Engineer: The target is a bacterial pyrimidine/purine nucleoside phosphorylase.

Target sequence: MLKVNEYFDGNVKSIGFEQKGDKATVGVMEAGHYQFNTAAPERMTVVKGALTIQLADEDEWHTYEQGQSFDVAGHSSFKLEVKTPTAYLCEFLD

Starting nanobody sequence: QLQLVETGGGLVKPGGSLRLSCVVSGFTVDHYFMAWVRQAPGKELEWVSSILGSIDLYYYEDSVKGRFTISTDNAKNTLYLQMSSLKPEDTAVYYCARSLFHQGVLTSEYDHWGQGTQVTVSS

Structure prediction before any mutation:
Amino acid sequence: MLKVNEYFDGNVKSIGFEQKGDKATVGVMEAGHYQFNTAAPERMTVVKGALTIQLADEDEWHTYEQGQSFDVAGHSSFKLEVKTPTAYLCEFLD
Amino acid sequence: QLQLVETGGGLVKPGGSLRLSCVVSGFTVDHYFMAWVRQAPGKELEWVSSILGSIDLYYYEDSVKGRFTISTDNAKNTLYLQMSSLKPEDTAVYYCARSLFHQGVLTSEYDHWGQGTQVTVSS
């Protein structure tokens, strides 16, 4: 049975799954500001909507729209601005 | 009313093993990133390991990789830390905590904590 994962007091929710050992989540973020921290790399793909991010040690913000992806390094962080509810895919890289 | 209760700490010789348990009530353990965090005497809190039980996705701090194993048992709503090859530098109070987001590596992002259980590794 699929399980719903919860983050940020329910403002972000995802469903996890695995294909041949590759783990991923598909989720939705409400509009808001978030910070993400990593011990290992992740790839984020925007499924519908947009994600605007600021990587650690950078002043510039970058907007990723539907169909675009970005990687976050392990042992890192980034800030995220979500202007409209946005659906995403997160792949956990190792 | 959320509760996290750690048990399983104790005194062990170097090279020994202990299994920590964190019994969770008030939420389903597999639906959140859960973490083990430790505080050695005179030191700051240090993230040890975290898991998202729903997909068995886990992470370890470098100094414990290969020695510690995090797991959940959703039927018992319990988080575990199996510790082996223990060293004196593993001596600490160990806490379980619930993380607000992915990977659970930033201790400032934990919204619920257990009371801790002491692990002492000495010859």

Analyst: All structures and binding outcomes here are computed from models of the complex, not measured.

Engineer: With each chain numbered sequentially, the first replacement is V105->S in the binder's CDR3. The valine rests against target N37, T38 and A39. What happens?

Analyst: The variant ranks worse than the start, which remains our template, the best design so far. It has no reliable modelled pose, but serine may be too small and polar to cover that patch.

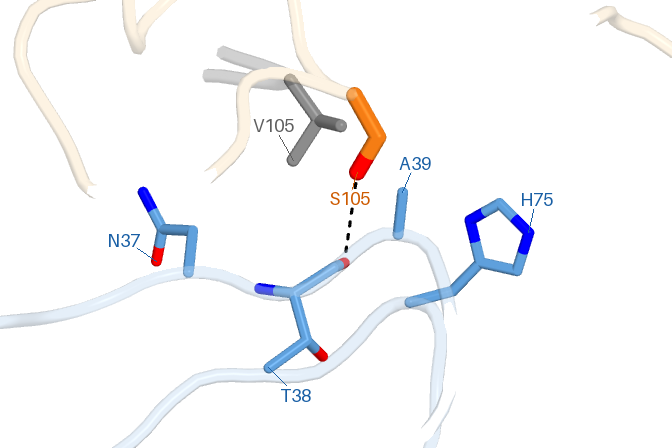
V105->S is shown near target N37, T38 and A39, with the old side chain gray, the new one orange and target residues blue. Throughout, dashed lines are the polar contacts of just the one model drawn; the description keeps to bonds found in a majority of the models.

Engineer: What about L100->W, also in CDR3? The leucine's backbone hydrogen-bonds to the backbone of target F8.

Analyst: Predicted binding is weaker, and the binder's placement is uncertain. Tryptophan can form the same backbone bond, so its bulky ring is the likelier difficulty.

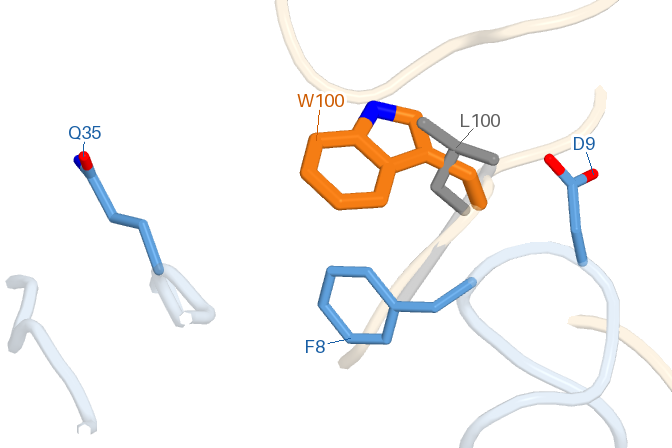
L100->W is shown beside target F8, D9 and Q35.

Engineer: In CDR1, D30 forms a salt bridge with target K3. How does D30->Y fare?

Analyst: It ranks far worse. There is no dependable structure to inspect, but tyrosine is neutral, so losing the charge pairing with the lysine is a plausible cause.

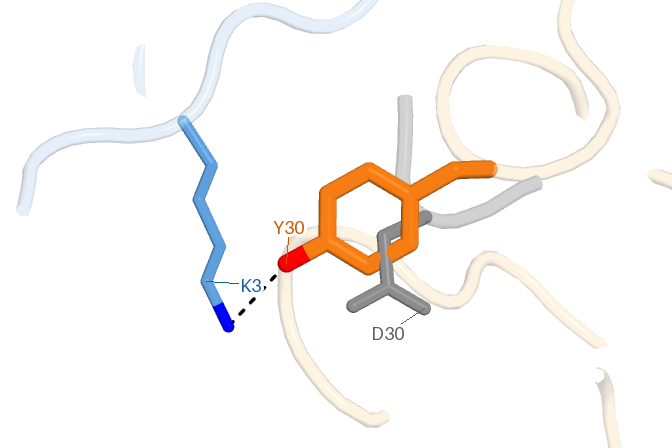
D30->Y is shown next to target K3.

Engineer: L52 in CDR2 lies against target N5. What does L52->I do?

Analyst: Predicted affinity decreases sharply, and no clear pose emerges. Isoleucine matches leucine in size but branches closer to the backbone, which suggests that this position is sensitive to shape.

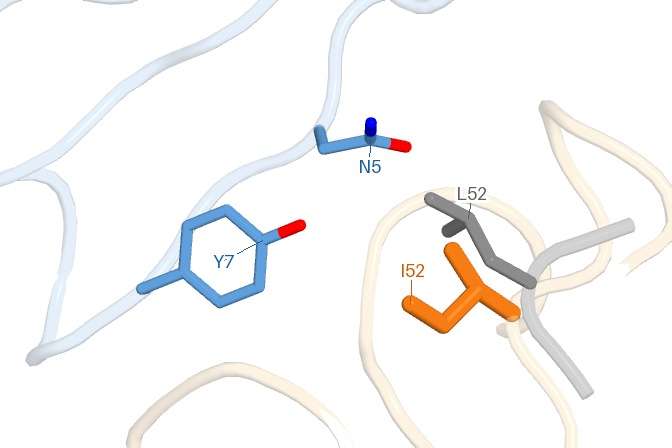
L52->I is shown with target N5 and Y7.

Engineer: Next is I55->Q/H102->R. In CDR2, I55 touches target G16 and hydrogen-bonds through its backbone to K23. In CDR3, H102 sits against target Y7, C90 and F92 and hydrogen-bonds to E42.

Analyst: The pair is predicted to bind much more weakly, with a geometry too uncertain to read. Arginine might fit poorly among the aromatic rings, or glutamine might give up useful nonpolar contact. This round cannot separate the two.

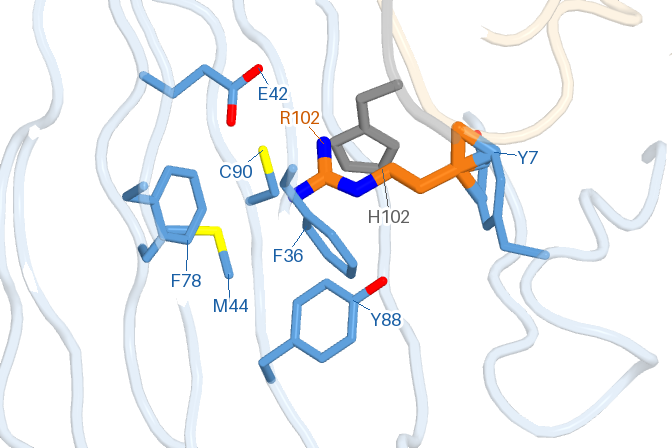
H102->R is shown among target residues including Y7, F36, E42 and C90.

Engineer: And F101->S in CDR3? The phenylalanine contacts the target's aromatic Y7, F8 and F36.

Analyst: It ranks far better and becomes the template. Serine keeps only the contact with F8, so the contacts alone do not explain the gain. One possibility is that the large ring crowds this spot, while a small residue lets the loop settle more comfortably.

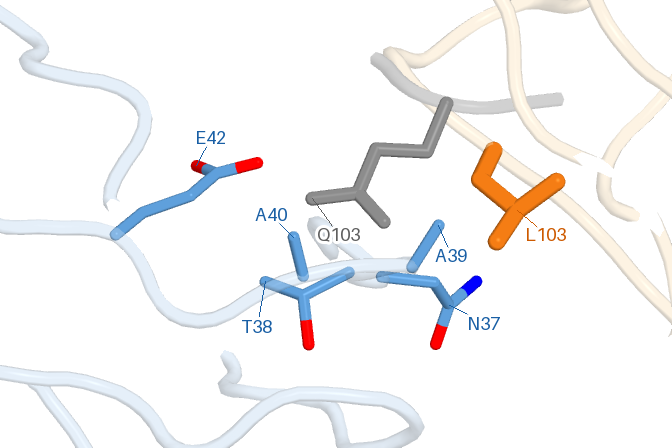
Q103->L is shown with target T38, A39, A40 and E42.

Engineer: Before we build on that, what about Q103->L, the round just ahead of F101->S, made on the starting design? This CDR3 glutamine touches target T38 and hydrogen-bonds to E42 and the backbone of A39 and A40.

Analyst: It ranks worse than the start and has no trustworthy pose, plausibly because leucine's side chain cannot form those hydrogen bonds. Only F101->S carries forward.

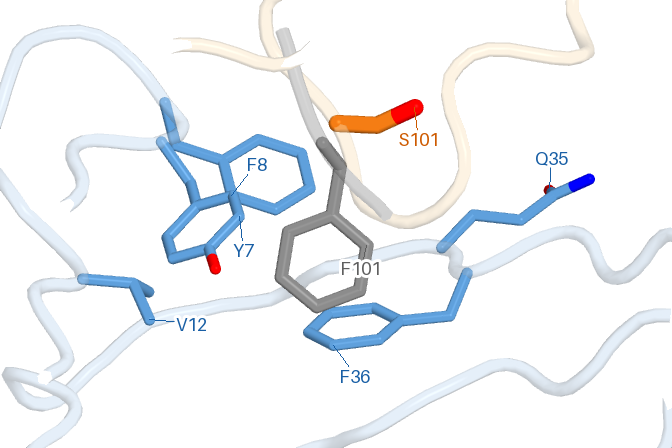
F101->S is shown with target Y7, F8, Q35 and F36.

Engineer: On that template, consider H102->Y/Q103->N. Binder H102 now touches target F36 and F92 and bonds to E42, while binder Q103 has the contacts just described.

Analyst: Predicted binding is far weaker. The tyrosine meets target Y7, F36, E42 and F92, and both new residues bond to E42. However, the asparagine bonds to the backbone of target N37 instead of A39 and A40, and binder V105 loses target N37 and A39. A shorter amide or a larger ring could be shifting the loop.

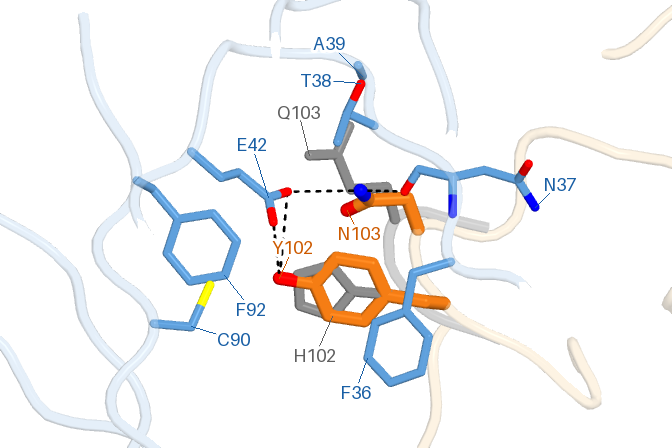
H102->Y/Q103->N is shown with target F36, N37, A39, E42 and F92.

Engineer: What about H31->S/E109->S? H31 in CDR1 touches target K3 and pairs backbone to backbone with E6. E109 in CDR3 only grazes target F8 and Q35.

Analyst: Predicted affinity increases, and both replacements join the template. S31 keeps the E6 bond and adds one to the backbone of target V4. S109 has no persistent contact, and binder V105 loses target N37. The new hydrogen bond may help, but neither replacement can be credited alone.

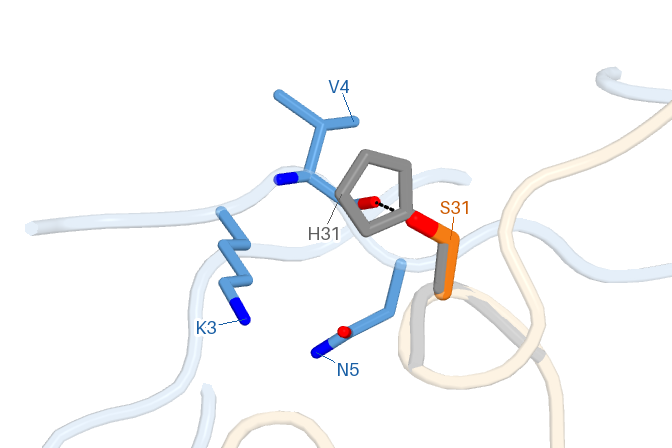
H31->S is shown beside target K3, V4 and N5.

Engineer: In CDR2, how does L52->Y/L57->T do? L52 contacts target N5, and L57 lies against target K23 and F92.

Analyst: It ranks far worse, and the model cannot place the binder reliably. Tyrosine may be too large for the first site, or threonine too short for the second.

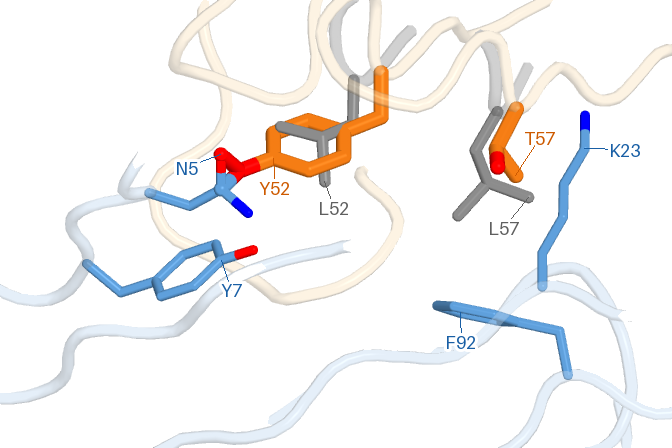
L52->Y/L57->T is shown with target N5, Y7, K23 and F92.

Engineer: D30->R returns to the CDR1 aspartate that pairs with target K3. What is the result?

Analyst: It is expected to hurt considerably. Arginine still touches K3, but the salt bridge is gone. Contacts appear elsewhere, from binder Q103, V105 and S109 to target A39, H75 and N37 respectively, without compensating. Together with the tyrosine result, this points to a preference for negative charge at position 30.

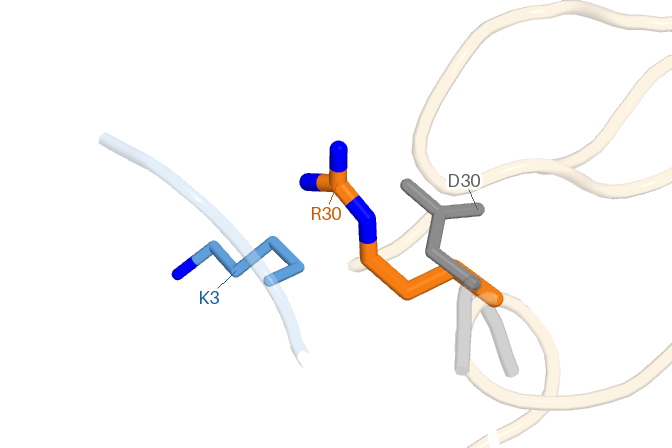
D30->R is shown next to target K3.

Engineer: L106 in CDR3 leans on target N37. What happens with L106->S?

Analyst: The variant is predicted to bind more tightly and becomes the template. Serine still touches N37, and neighboring binder V105 gains contact with target N37 and T38. The smaller side chain may let this stretch of loop lie closer to the target strand.

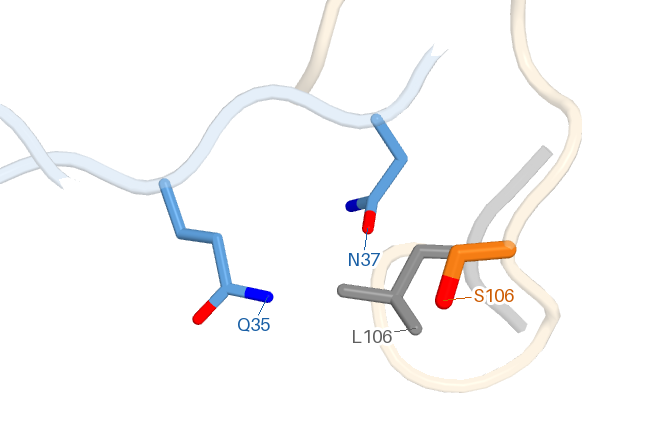
L106->S is shown with target Q35 and N37.

Engineer: D111 in CDR3 sits close to target D9, another negative charge. How about D111->T?

Analyst: Predicted affinity decreases greatly. Threonine has no stable target contact. Binder F33 and S101 pick up target F92 and F36 respectively, and binder Q103 trades packing against T38 for a backbone bond. Meanwhile, framework W47 loses target A39, and S101 loses a hydrogen bond it has been making to the backbone of target Q35. These mixed shifts offer no clear explanation, but removing an apparent repulsion evidently need not help.

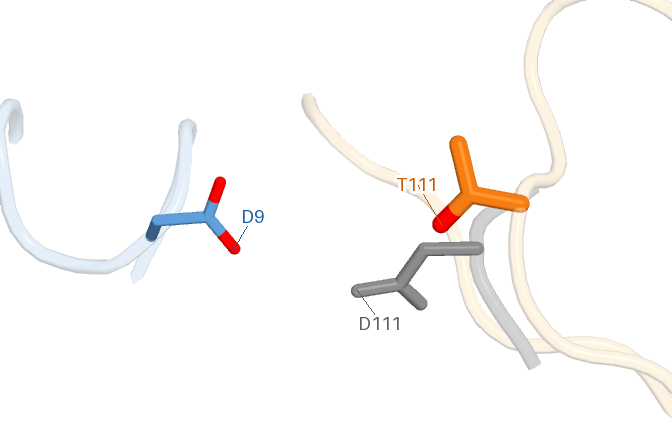
D111->T is shown beside target D9.

Engineer: Next is Q103->H. The CDR3 glutamine still touches target T38 and bonds to E42 and the backbone of A39 and A40.

Analyst: It ranks far worse. Histidine contacts target N37, T38 and A39 and keeps the E42 bond, but not the backbone bonds. Binder W47, S101 and V105 also lose their links to target A39, Q35 and N37 respectively. Across the variants here, glutamine seems best able to reach the target loop with a suitable polar group.

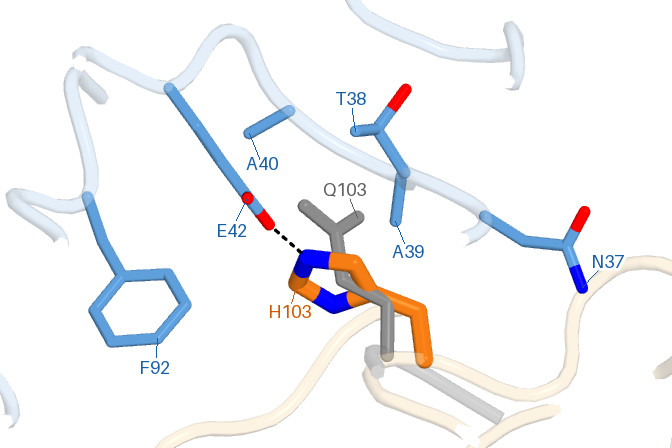
Q103->H is shown with target N37, T38, A39, A40 and E42.

Engineer: And S109->A? That CDR3 serine just brushes target N37 in the current template.

Analyst: Predicted binding is weaker. Alanine brushes N37 too, so the contacts do not account for the difference. A polar residue may simply suit this position at the edge of the interface.

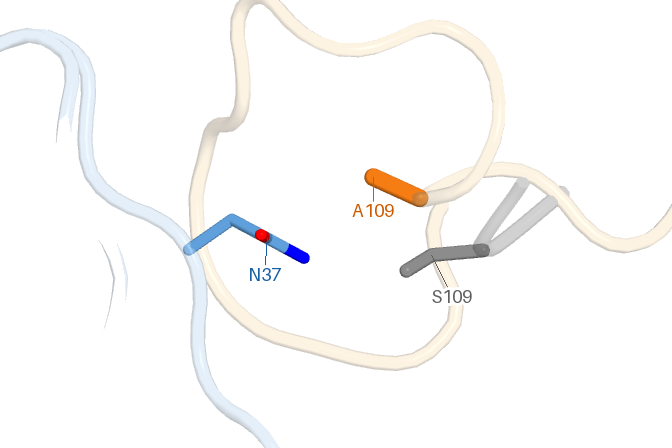
S109->A is shown near target N37.

Engineer: What does L100->S do? In this template, the CDR3 leucine both rests on target F8 and shares a backbone hydrogen bond with it.

Analyst: It ranks about the same, so the template keeps leucine. Serine retains the backbone bond without the packing, which suggests that the leucine side chain contributes little.

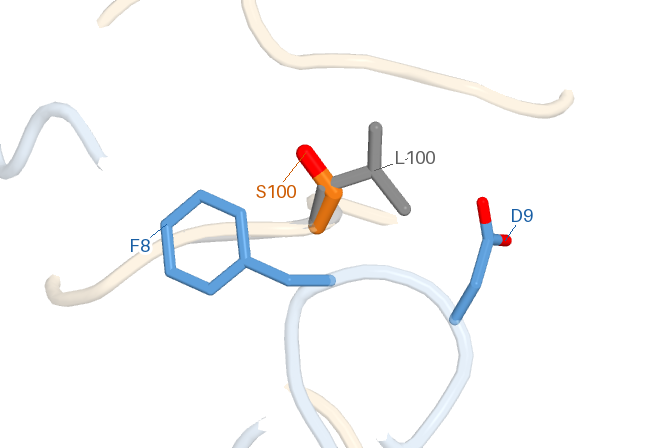
L100->S is shown with target F8 and D9.

Engineer: How does L52->Y fare alone, replacing the CDR2 leucine against target N5?

Analyst: It is predicted to bind far more weakly, again without a convincing pose. This replacement is therefore costly even with binder L57 intact. Since isoleucine also fares badly, the site probably needs leucine's particular shape.

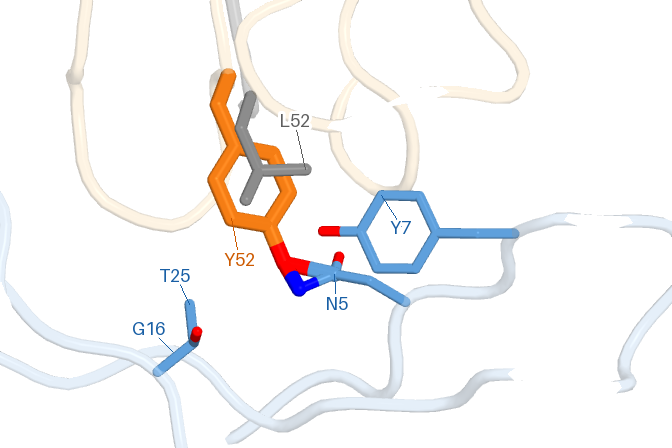
L52->Y is shown with target N5, Y7, G16 and T25.

Engineer: And L100->K, at the CDR3 leucine that touches and backbone-bonds to target F8?

Analyst: Predicted affinity is essentially unchanged, and the template stays. Lysine preserves both interactions and adds a salt bridge to target D9. The cost of drawing the charges out of water and restraining a flexible side chain may offset that attraction.

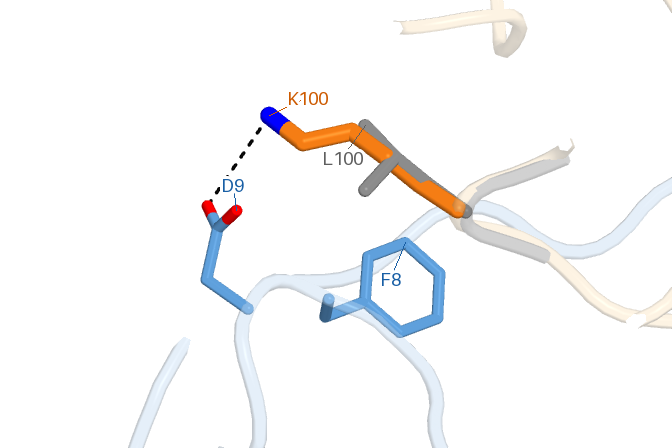
L100->K is shown beside target F8 and D9.

Engineer: What about L57->F/S101->W? L57 in CDR2 contacts target K23 and F92. S101 in CDR3 touches target F8 and bonds to the backbone of Q35.

Analyst: The pair ranks far worse. Phenylalanine keeps the leucine's partners, while tryptophan spreads across target Y7, F8, F36, M44 and Y88 without the Q35 bond. Binder F33, H102 and Q103 gain interactions with target F92, E42 and T38 respectively, but H102 loses target F36, and Q103 loses its bonds to target A39 and A40. Bulk at 101 probably displaces its neighbors, consistent with F101->S, although L57->F may contribute.

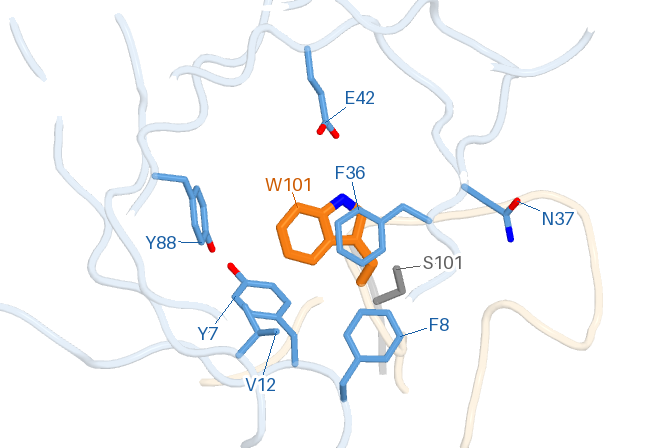
S101->W is shown among target residues including Y7, F8, F36 and Y88.

Engineer: Which design is best overall?

Analyst: The one carrying H31->S/F101->S/L106->S/E109->S. It ranks far better than the start, and its interface is modelled with confidence.

Final sequence: QLQLVETGGGLVKPGGSLRLSCVVSGFTVDSYFMAWVRQAPGKELEWVSSILGSIDLYYYEDSVKGRFTISTDNAKNTLYLQMSSLKPEDTAVYYCARSLSHQGVSTSSYDHWGQGTQVTVSS

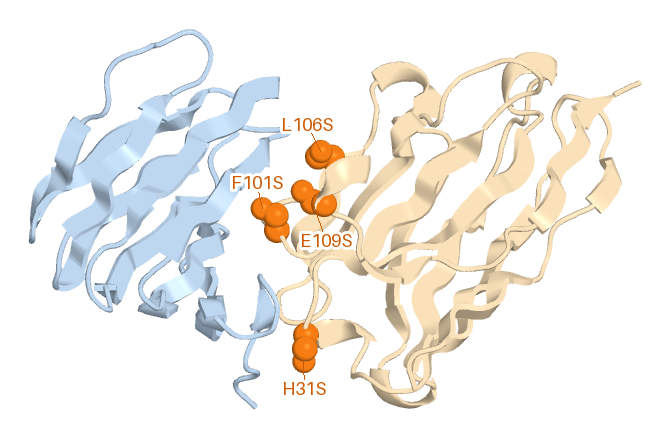
The whole final complex is shown with the target pale blue, the binder pale orange and side chains that differ from the start as orange spheres.

Engineer: So what does this target want from a binder?

Analyst: The predictions favor a negative charge at binder position 30 facing target K3, leucine at 52 against target N5, and glutamine at 103 bonding to target E42 and the backbone of A39 and A40. They also favor valine at 105 over target N37 to A39 and, for unclear reasons, aspartate at 111. Binder H102 sits among the target's aromatic residues, and I55 and L57 supply further packing, though these were only changed in pairs.

Small, polar serine is favored at binder positions 101 and 106, and jointly at 31 and 109, with alanine a poorer choice at 109. Position 100 appears to work through its backbone and accepts leucine, serine or lysine.

The predictions argue against large aromatic rings at 52, 100 and 101, isoleucine at 52, removing or reversing the charge at 30, and disturbing the hydrogen bonds of Q103. Extra contacts are not expected to help when they come at the expense of those polar interactions.